Designing a minibinder for 5-carboxymethyl-2-hydroxymuconate Delta-isomerase

The target is 5-carboxymethyl-2-hydroxymuconate Delta-isomerase from Alphaproteobacteria. Its binding site consists mainly of helices bearing acidic and nonpolar side chains, beside loops rich in arginine and lysine.

Target sequence: MPHFVIEYSREVENQADMVDIMDVTFQAGLDSGIMNAKDIKVRARPYDFFKLVEDGQTFLHVTVFLLDGRTDEVKENLALLLRERLAEKLPSVSSVSIDICDMNRTAYKKRVLEG

The binder has 94 residues and meets the site chiefly through its strands.

Starting design: SIKILKKFKYTIDIDKEGVKNLVKNKEFKKIIKEVSKATGLEIEPSLEPDDEDNYILDLPPKNSKGNKFLTANVSYDKKTKQAEITIVFFEKLN

Co-folded model of the target and the binder:
Amino acid sequence: MPHFVIEYSREVENQADMVDIMDVTFQAGLDSGIMNAKDIKVRARPYDFFKLVEDGQTFLHVTVFLLDGRTDEVKENLALLLRERLAEKLPSVSSVSIDICDMNRTAYKKRVLEG
Amino acid sequence: SIKILKKFKYTIDIDKEGVKNLVKNKEFKKIIKEVSKATGLEIEPSLEPDDEDNYILDLPPKNSKGNKFLTANVSYDKKTKQAEITIVFFEKLN
């Protein structure tokens, strides 16, 4: 199930290759020990319009969607791992933030084609 | 910051009904003893269904030092009739 949604100010693309940022995000999810590579989905979307307190500031935010049932400690460990690795790759980005959101276990549905 | 101290990966030959009761399985109990010895943590495992053939494996330590933690996951493969168990040992710094 896990979905990683990366949202960022466009200018981050001048400081990092977004393919690399998606790879770092994927690998952090895998290294967390709570998910399987085959189930991980990572995507990124830039914002051309945004407002921060000072001109020239930038952001990157990752929302992670997991099925409910994990403890706050497990979720915090994932968030810490992500923030550490993303901040290392993005030393010039003004704000790097992570949020972990529970999905409704009853409502979440997925169809996967067999290969 | 967070540091990975050790990763553990195990495979158990088991059927789908057996994996639902994994915490009672003899090979699984051996794995937990090995992980407990390697980490110094006394572990009381529990298992909950996750997505599809995956399970949330909780490994809360009874004797937590406060900054050392385990995460885990179980994935069942219907084709090979194997449960893959992933366990990661972390230390949270600050």

All structures and binding effects described here are computed predictions, not experimental observations.

1. F69G removes a binder ring that grazes target Glu73 and Asn77. Predicted binding is reduced. Glycine makes no lasting contact, and binder Phe90 leaves target Ser32, suggesting that bulk here supports neighbouring packing.

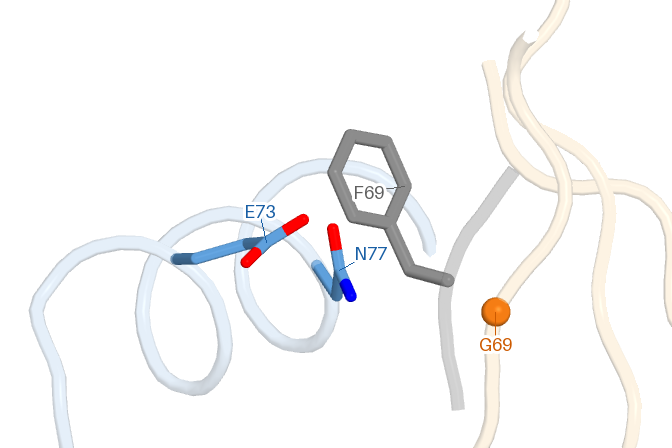
F69G beside target Glu73 and Asn77, with the old side chain gray, the new one orange and target residues blue. Each close-up shows one of several predicted models, with close polar atoms joined by dashes; the text follows the consensus of the predictions, so the two can differ.

2. D50E lengthens an aspartate paired with target Arg70 and Arg105, while A72H enlarges an alanine near target Gly33 and Ile34. The mutant ranks far lower. No reliable binding arrangement emerges; crowding by histidine is plausible, but either replacement could be responsible.

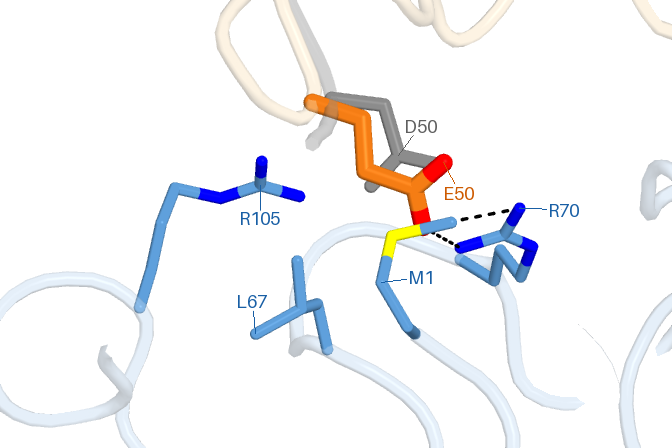
D50E with target Met1, Leu67, Arg70 and Arg105.

3. I4V shortens a side chain resting on target Asp31, and E52L replaces a glutamate near target Asp39 and paired with target Lys110. Predicted binding is greatly reduced. Valine scarcely reaches Asp31, and leucine touches Lys110 without a salt bridge. These losses may outweigh any relief of repulsion from Asp39.

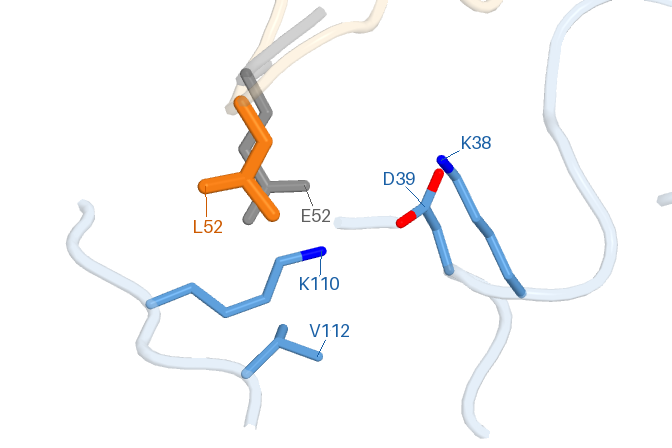
E52L with target Lys38, Asp39 and Lys110.

4. N54D charges a residue hydrogen-bonded to target Asn36 and Asp39, and A72G removes a methyl near target Gly33 and Ile34. Predicted binding is essentially unchanged, and neither is kept. A new salt bridge to target Lys38 may be offset by repulsion from Asp39.

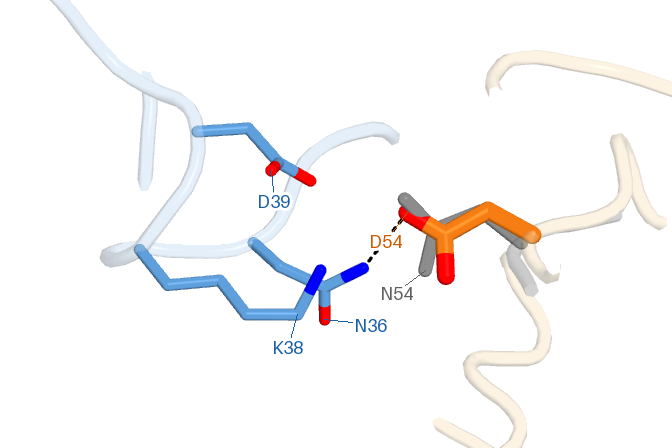
N54D with target Asn36, Lys38 and Asp39.

5. P49S replaces a proline whose backbone bonds to target Arg105, and D58E extends an aspartate with no regular partner. The mutant ranks higher and becomes the working design. Serine loses the backbone bond, while binder Glu58 takes over from binder Asp50 in pairing with target Arg70. Glutamate's reach may explain the gain, though its effect is not isolated.

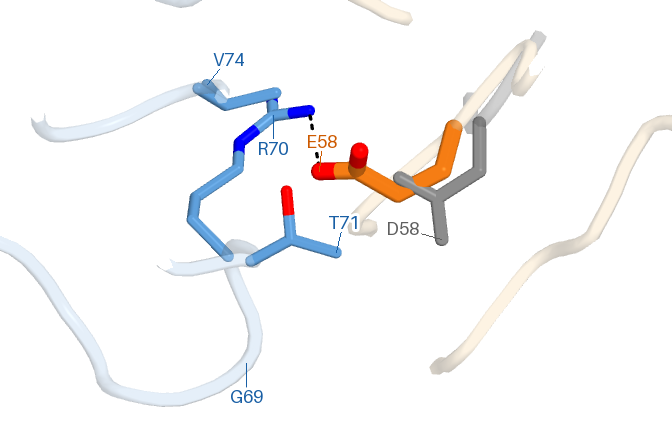
D58E with target Gly69, Arg70, Thr71 and Val74.

6. S75T adds a methyl to a serine that brushes target Asn36. The ranking hardly moves, so serine stays. Threonine rests against Asn36, but binder Asn73 loses its hydrogen bond there, possibly an even trade.

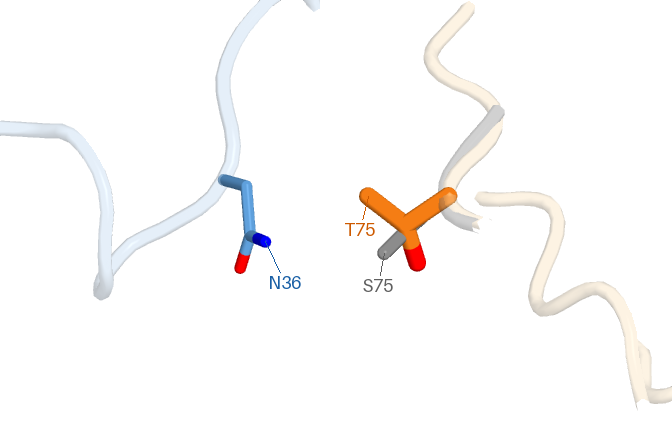
S75T beside target Asn36.

7. D50E, V88K and K92T alter residues that contact, respectively, target Arg105, Gly33, and Glu76 with Asn77. This is a far poorer predicted binder. It cannot be placed with confidence; burying lysine's charge or losing the Glu76 salt bridge could contribute, as could D50E.

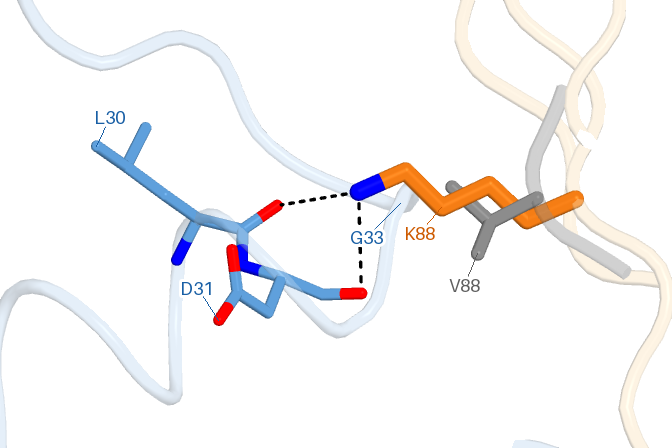
V88K with target Leu30, Asp31 and Gly33.

8. D50S removes a charge paired with target Arg105, while L57M and T71N change residues hydrogen-bonded to target Arg70 and Ser32, respectively. The mutant underperforms in silico. Methionine and asparagine preserve those bonds, but serine hardly reaches Arg105, and binder Glu52 loses its salt bridge to target Lys109. Poorer contact with these basic residues may be the cost.

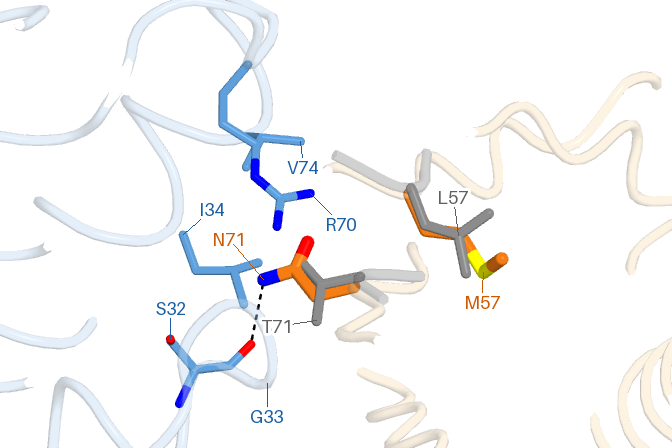
T71N and L57M with target Ser32, Ile34 and Arg70.

9. I2M replaces an isoleucine touching target Asn77, Leu80 and Glu84. Alongside it, A72E charges a residue backbone-bonded to target Arg70, and V74I enlarges one near target Asn36. Predicted binding is sharply reduced. No dependable structure results, although the earlier histidine mutant also hints at limited room at binder position 72.

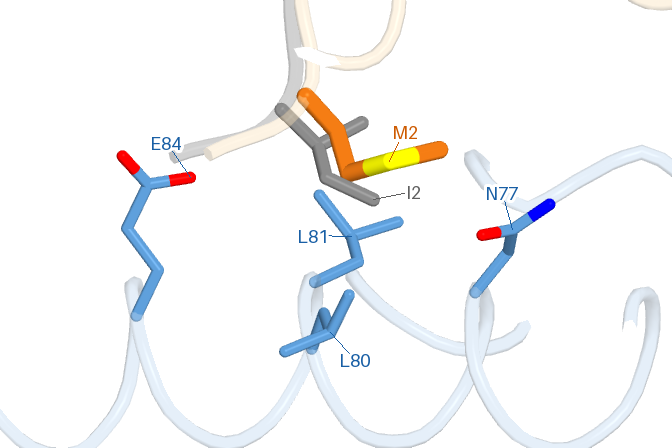
I2M with target Asn77, Leu80, Leu81 and Glu84.

10. I4V and F90M change side chains lying against target Asp31 and Ser32, respectively. Together they are predicted to destabilize the complex. Methionine still meets Ser32, but valine again draws back from Asp31, and binder Glu58 loses its salt bridge to target Arg70. Either loss could matter.

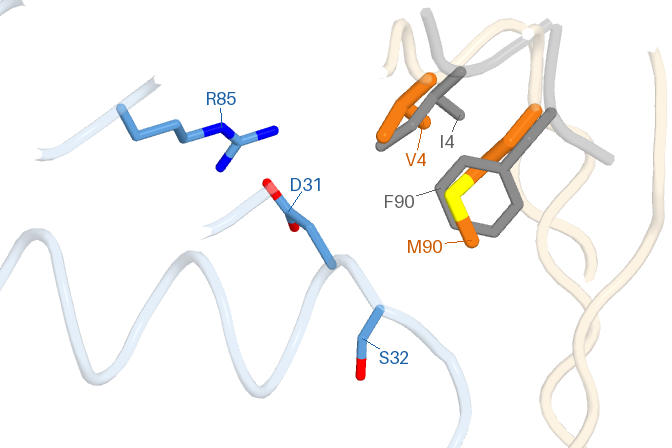
F90M and I4V with target Asp31, Ser32 and Arg85.

11. S1K lengthens a residue near target Glu84, and E58G removes the glutamate paired with target Arg70. The mutant ranks far lower. Lysine reaches Glu84, but Arg70 loses the salt bridge and its backbone bonds with binder Leu57 and Ala72. Flexible glycine may loosen this whole stretch of sheet.

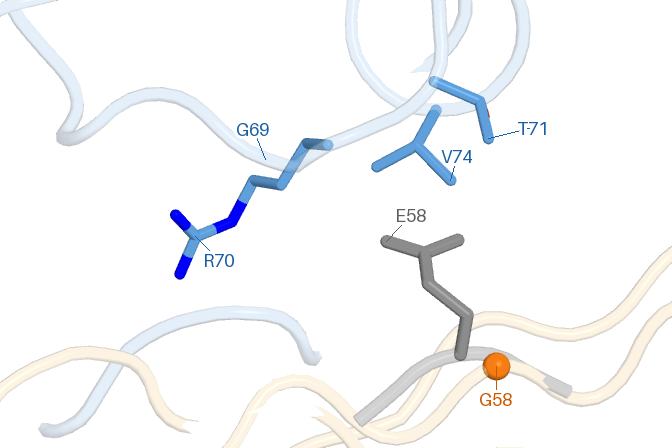
E58G with target Gly69, Arg70, Thr71 and Val74.

12. S75E puts an acid in place of the serine beside target Asn36. Predicted binding is about the same, and the replacement is dropped. Glutamate pairs with target Lys38, but binder Val88 leaves target Gly33, perhaps cancelling the benefit.

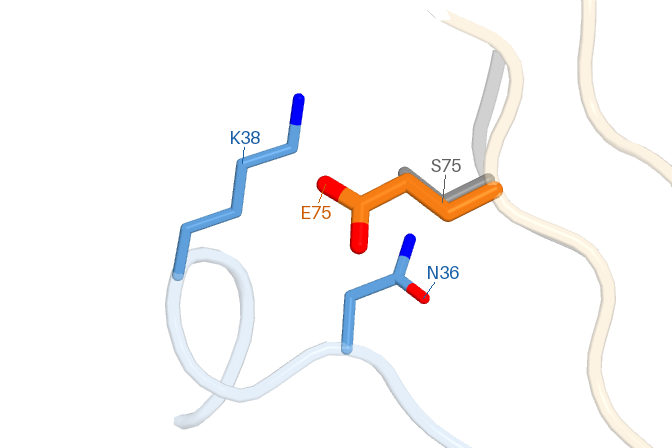
S75E with target Asn36 and Lys38.

13. D50N neutralizes the aspartate that lies against target Arg105 and pairs with it. The mutant ranks about level, so aspartate remains. Asparagine keeps the packing and bonds to the Arg105 backbone, suggesting that charge is dispensable here when other contacts compensate.

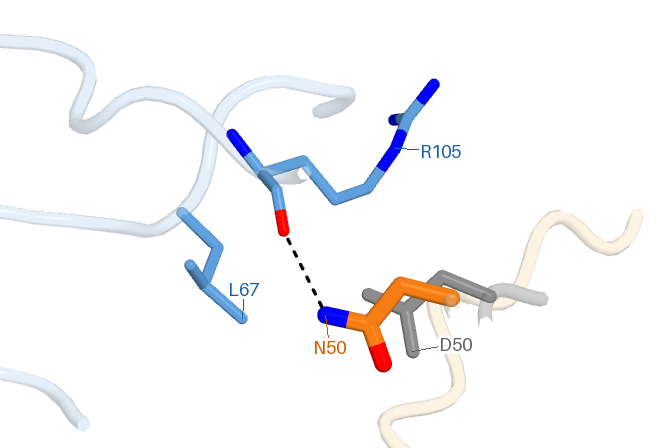
D50N with target Leu67 and Arg105.

14. I2R replaces the isoleucine against target Asn77 and Leu80, T11S changes a residue without steady target contact, and A72G trims the alanine backbone-bonded to target Arg70. Predicted binding is improved, and all three enter the working design. Arginine keeps the packing, hydrogen-bonds to Asn77 and pairs with target Glu76, while binder Lys92 switches to target Glu73 and binder Phe90 reaches target Leu81. A long stem with a positive tip seems suited to this partly nonpolar, acidic helix, though the other replacements may contribute.

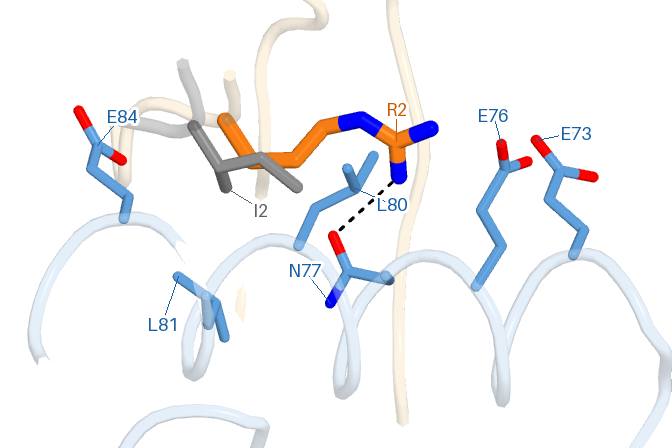
I2R with target Glu73, Glu76, Asn77 and Leu80.

15. K7N removes a charge paired with target Asp31, L57Y enlarges a residue backbone-bonded to target Arg70, and T71S trims one touching target Ser32 and Ile34. The combination greatly underperforms in silico. With no trustworthy model of the complex, lost charge, crowding and lost packing all remain possible causes.

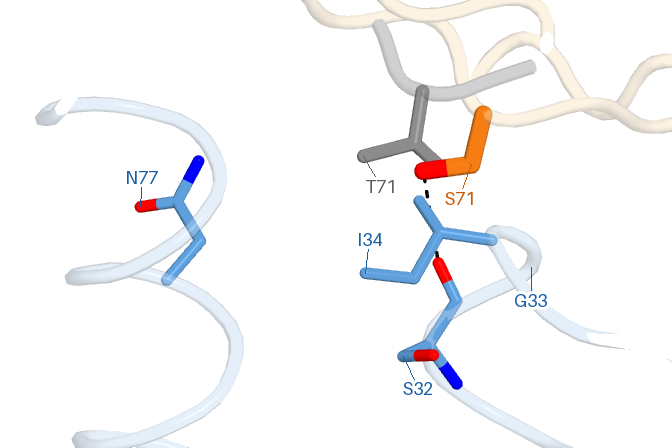
T71S with target Ser32, Gly33, Ile34 and Asn77.

16. R2L replaces the arginine paired with target Glu76, and S75N changes the serine near target Asn36 and Lys38. Predicted binding is much reduced. Leucine contacts target Asn77, Leu81 and Glu84, and asparagine bonds to Lys38. These gains apparently cannot repay the lost salt bridges to target Glu76 and, farther away, Lys109.

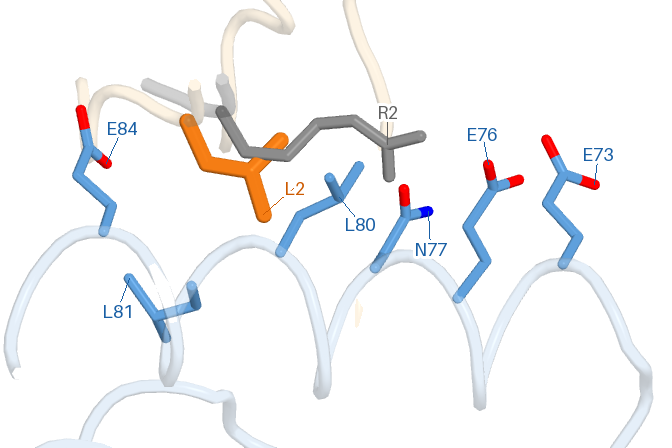
R2L with target Glu76, Asn77, Leu81 and Glu84.

17. E52Y, F69Y and K79Y put tyrosines where the binder pairs with target Lys109, rests on target Glu73 and Asn77, and skims target Glu114. The mutant ranks far lower. Binder Tyr79 bonds to Glu114, but Tyr52 scarcely meets Lys109, Tyr69 leaves Glu73, and binder Arg2 no longer pairs with target Glu76. The lost salt bridges are a plausible cause.

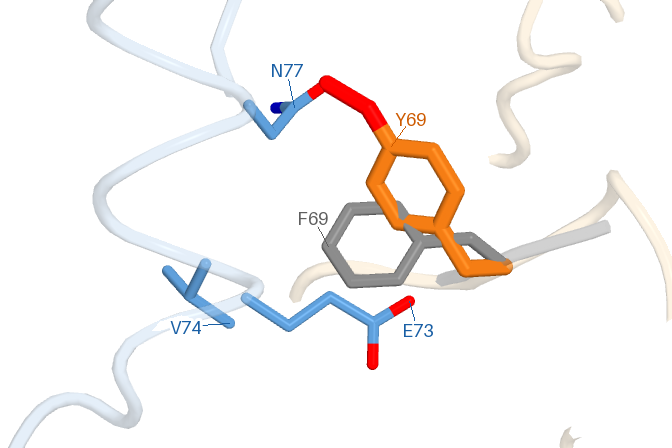
F69Y with target Glu73, Val74 and Asn77.

18. N73Y replaces an asparagine that lies against target Ile34 and Met35 and hydrogen-bonds to target Asn36. It is predicted to destabilize the complex severely. Tyrosine touches all three but loses the hydrogen bond, and binder Glu52 parts from target Lys109. The ring probably shifts how the binder sits.

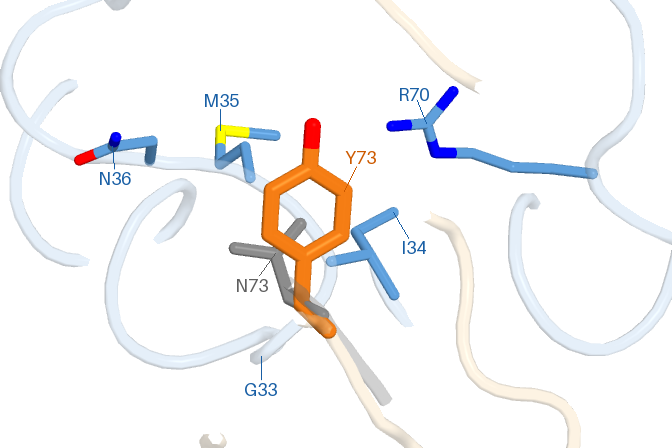
N73Y with target Ile34, Met35 and Asn36.

19. F69L exchanges the ring against target Glu73 and Asn77 for a smaller, branched side chain. The mutant is a better predicted binder and is kept. Leucine has the same partners, so the contacts do not explain the gain; it may simply fit more comfortably than a ring while filling space that glycine cannot.

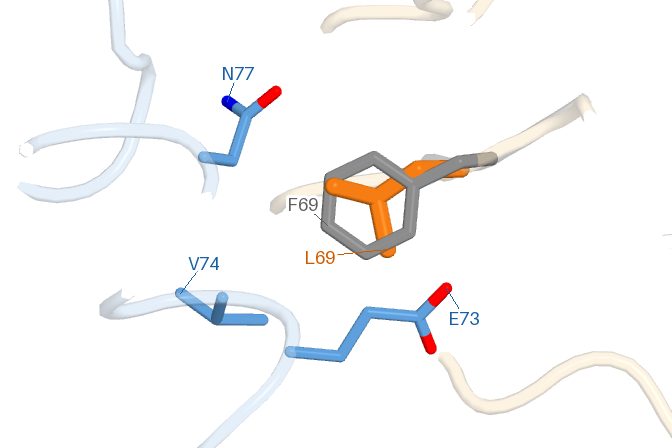
F69L with target Glu73, Val74 and Asn77.

The best design is mutant 19, which carries I2R, T11S, P49S, D58E, F69L and A72G. It ranks far higher than the start, with a confidently predicted interface.

Final design: SRKILKKFKYSIDIDKEGVKNLVKNKEFKKIIKEVSKATGLEIEPSLESDDEDNYILELPPKNSKGNKLLTGNVSYDKKTKQAEITIVFFEKLN

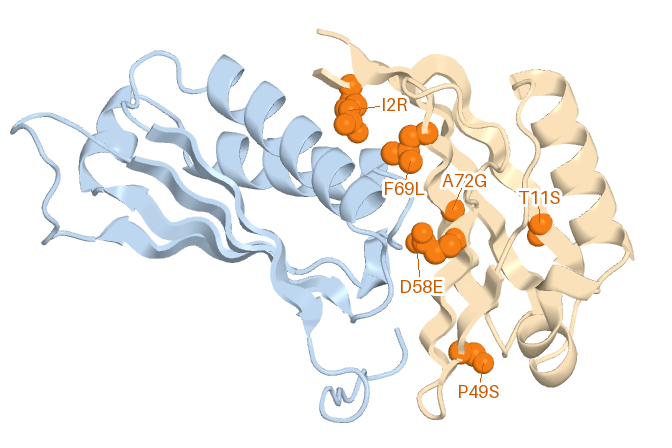
The final complex, with the target pale blue, the binder pale orange and side chains that differ from the start as orange spheres.

Along the target helix bearing Glu73 and Glu76, the predictions favor long positive side chains, binder Arg2 and Lys92, with nonpolar packing from binder Leu69 and Phe90. Of the retained replacements, only F69L shows its benefit in isolation. At target Arg70, they favor glutamate at binder position 58, supported by backbone bonds from binder Leu57 and Gly72.

Across target Asp31 to Asn36, the favored binder keeps nonpolar Ile4 and Val88, positive Lys7, and compact hydrogen-bonding Thr71 and Asn73. Binder Glu52 supplies an acid for target Lys109, while binder position 50 accepts aspartate or asparagine against target Arg105. Extra contacts from binder position 75 bring no evident gain.

In the binder, the predictions argue against glycine at 69 and tyrosine at 73. Less certainly, because these replacements come with others, they disfavor large residues at 72, shortening Ile4, lengthening Asp50, and removing the charges at 2, 52 and 58.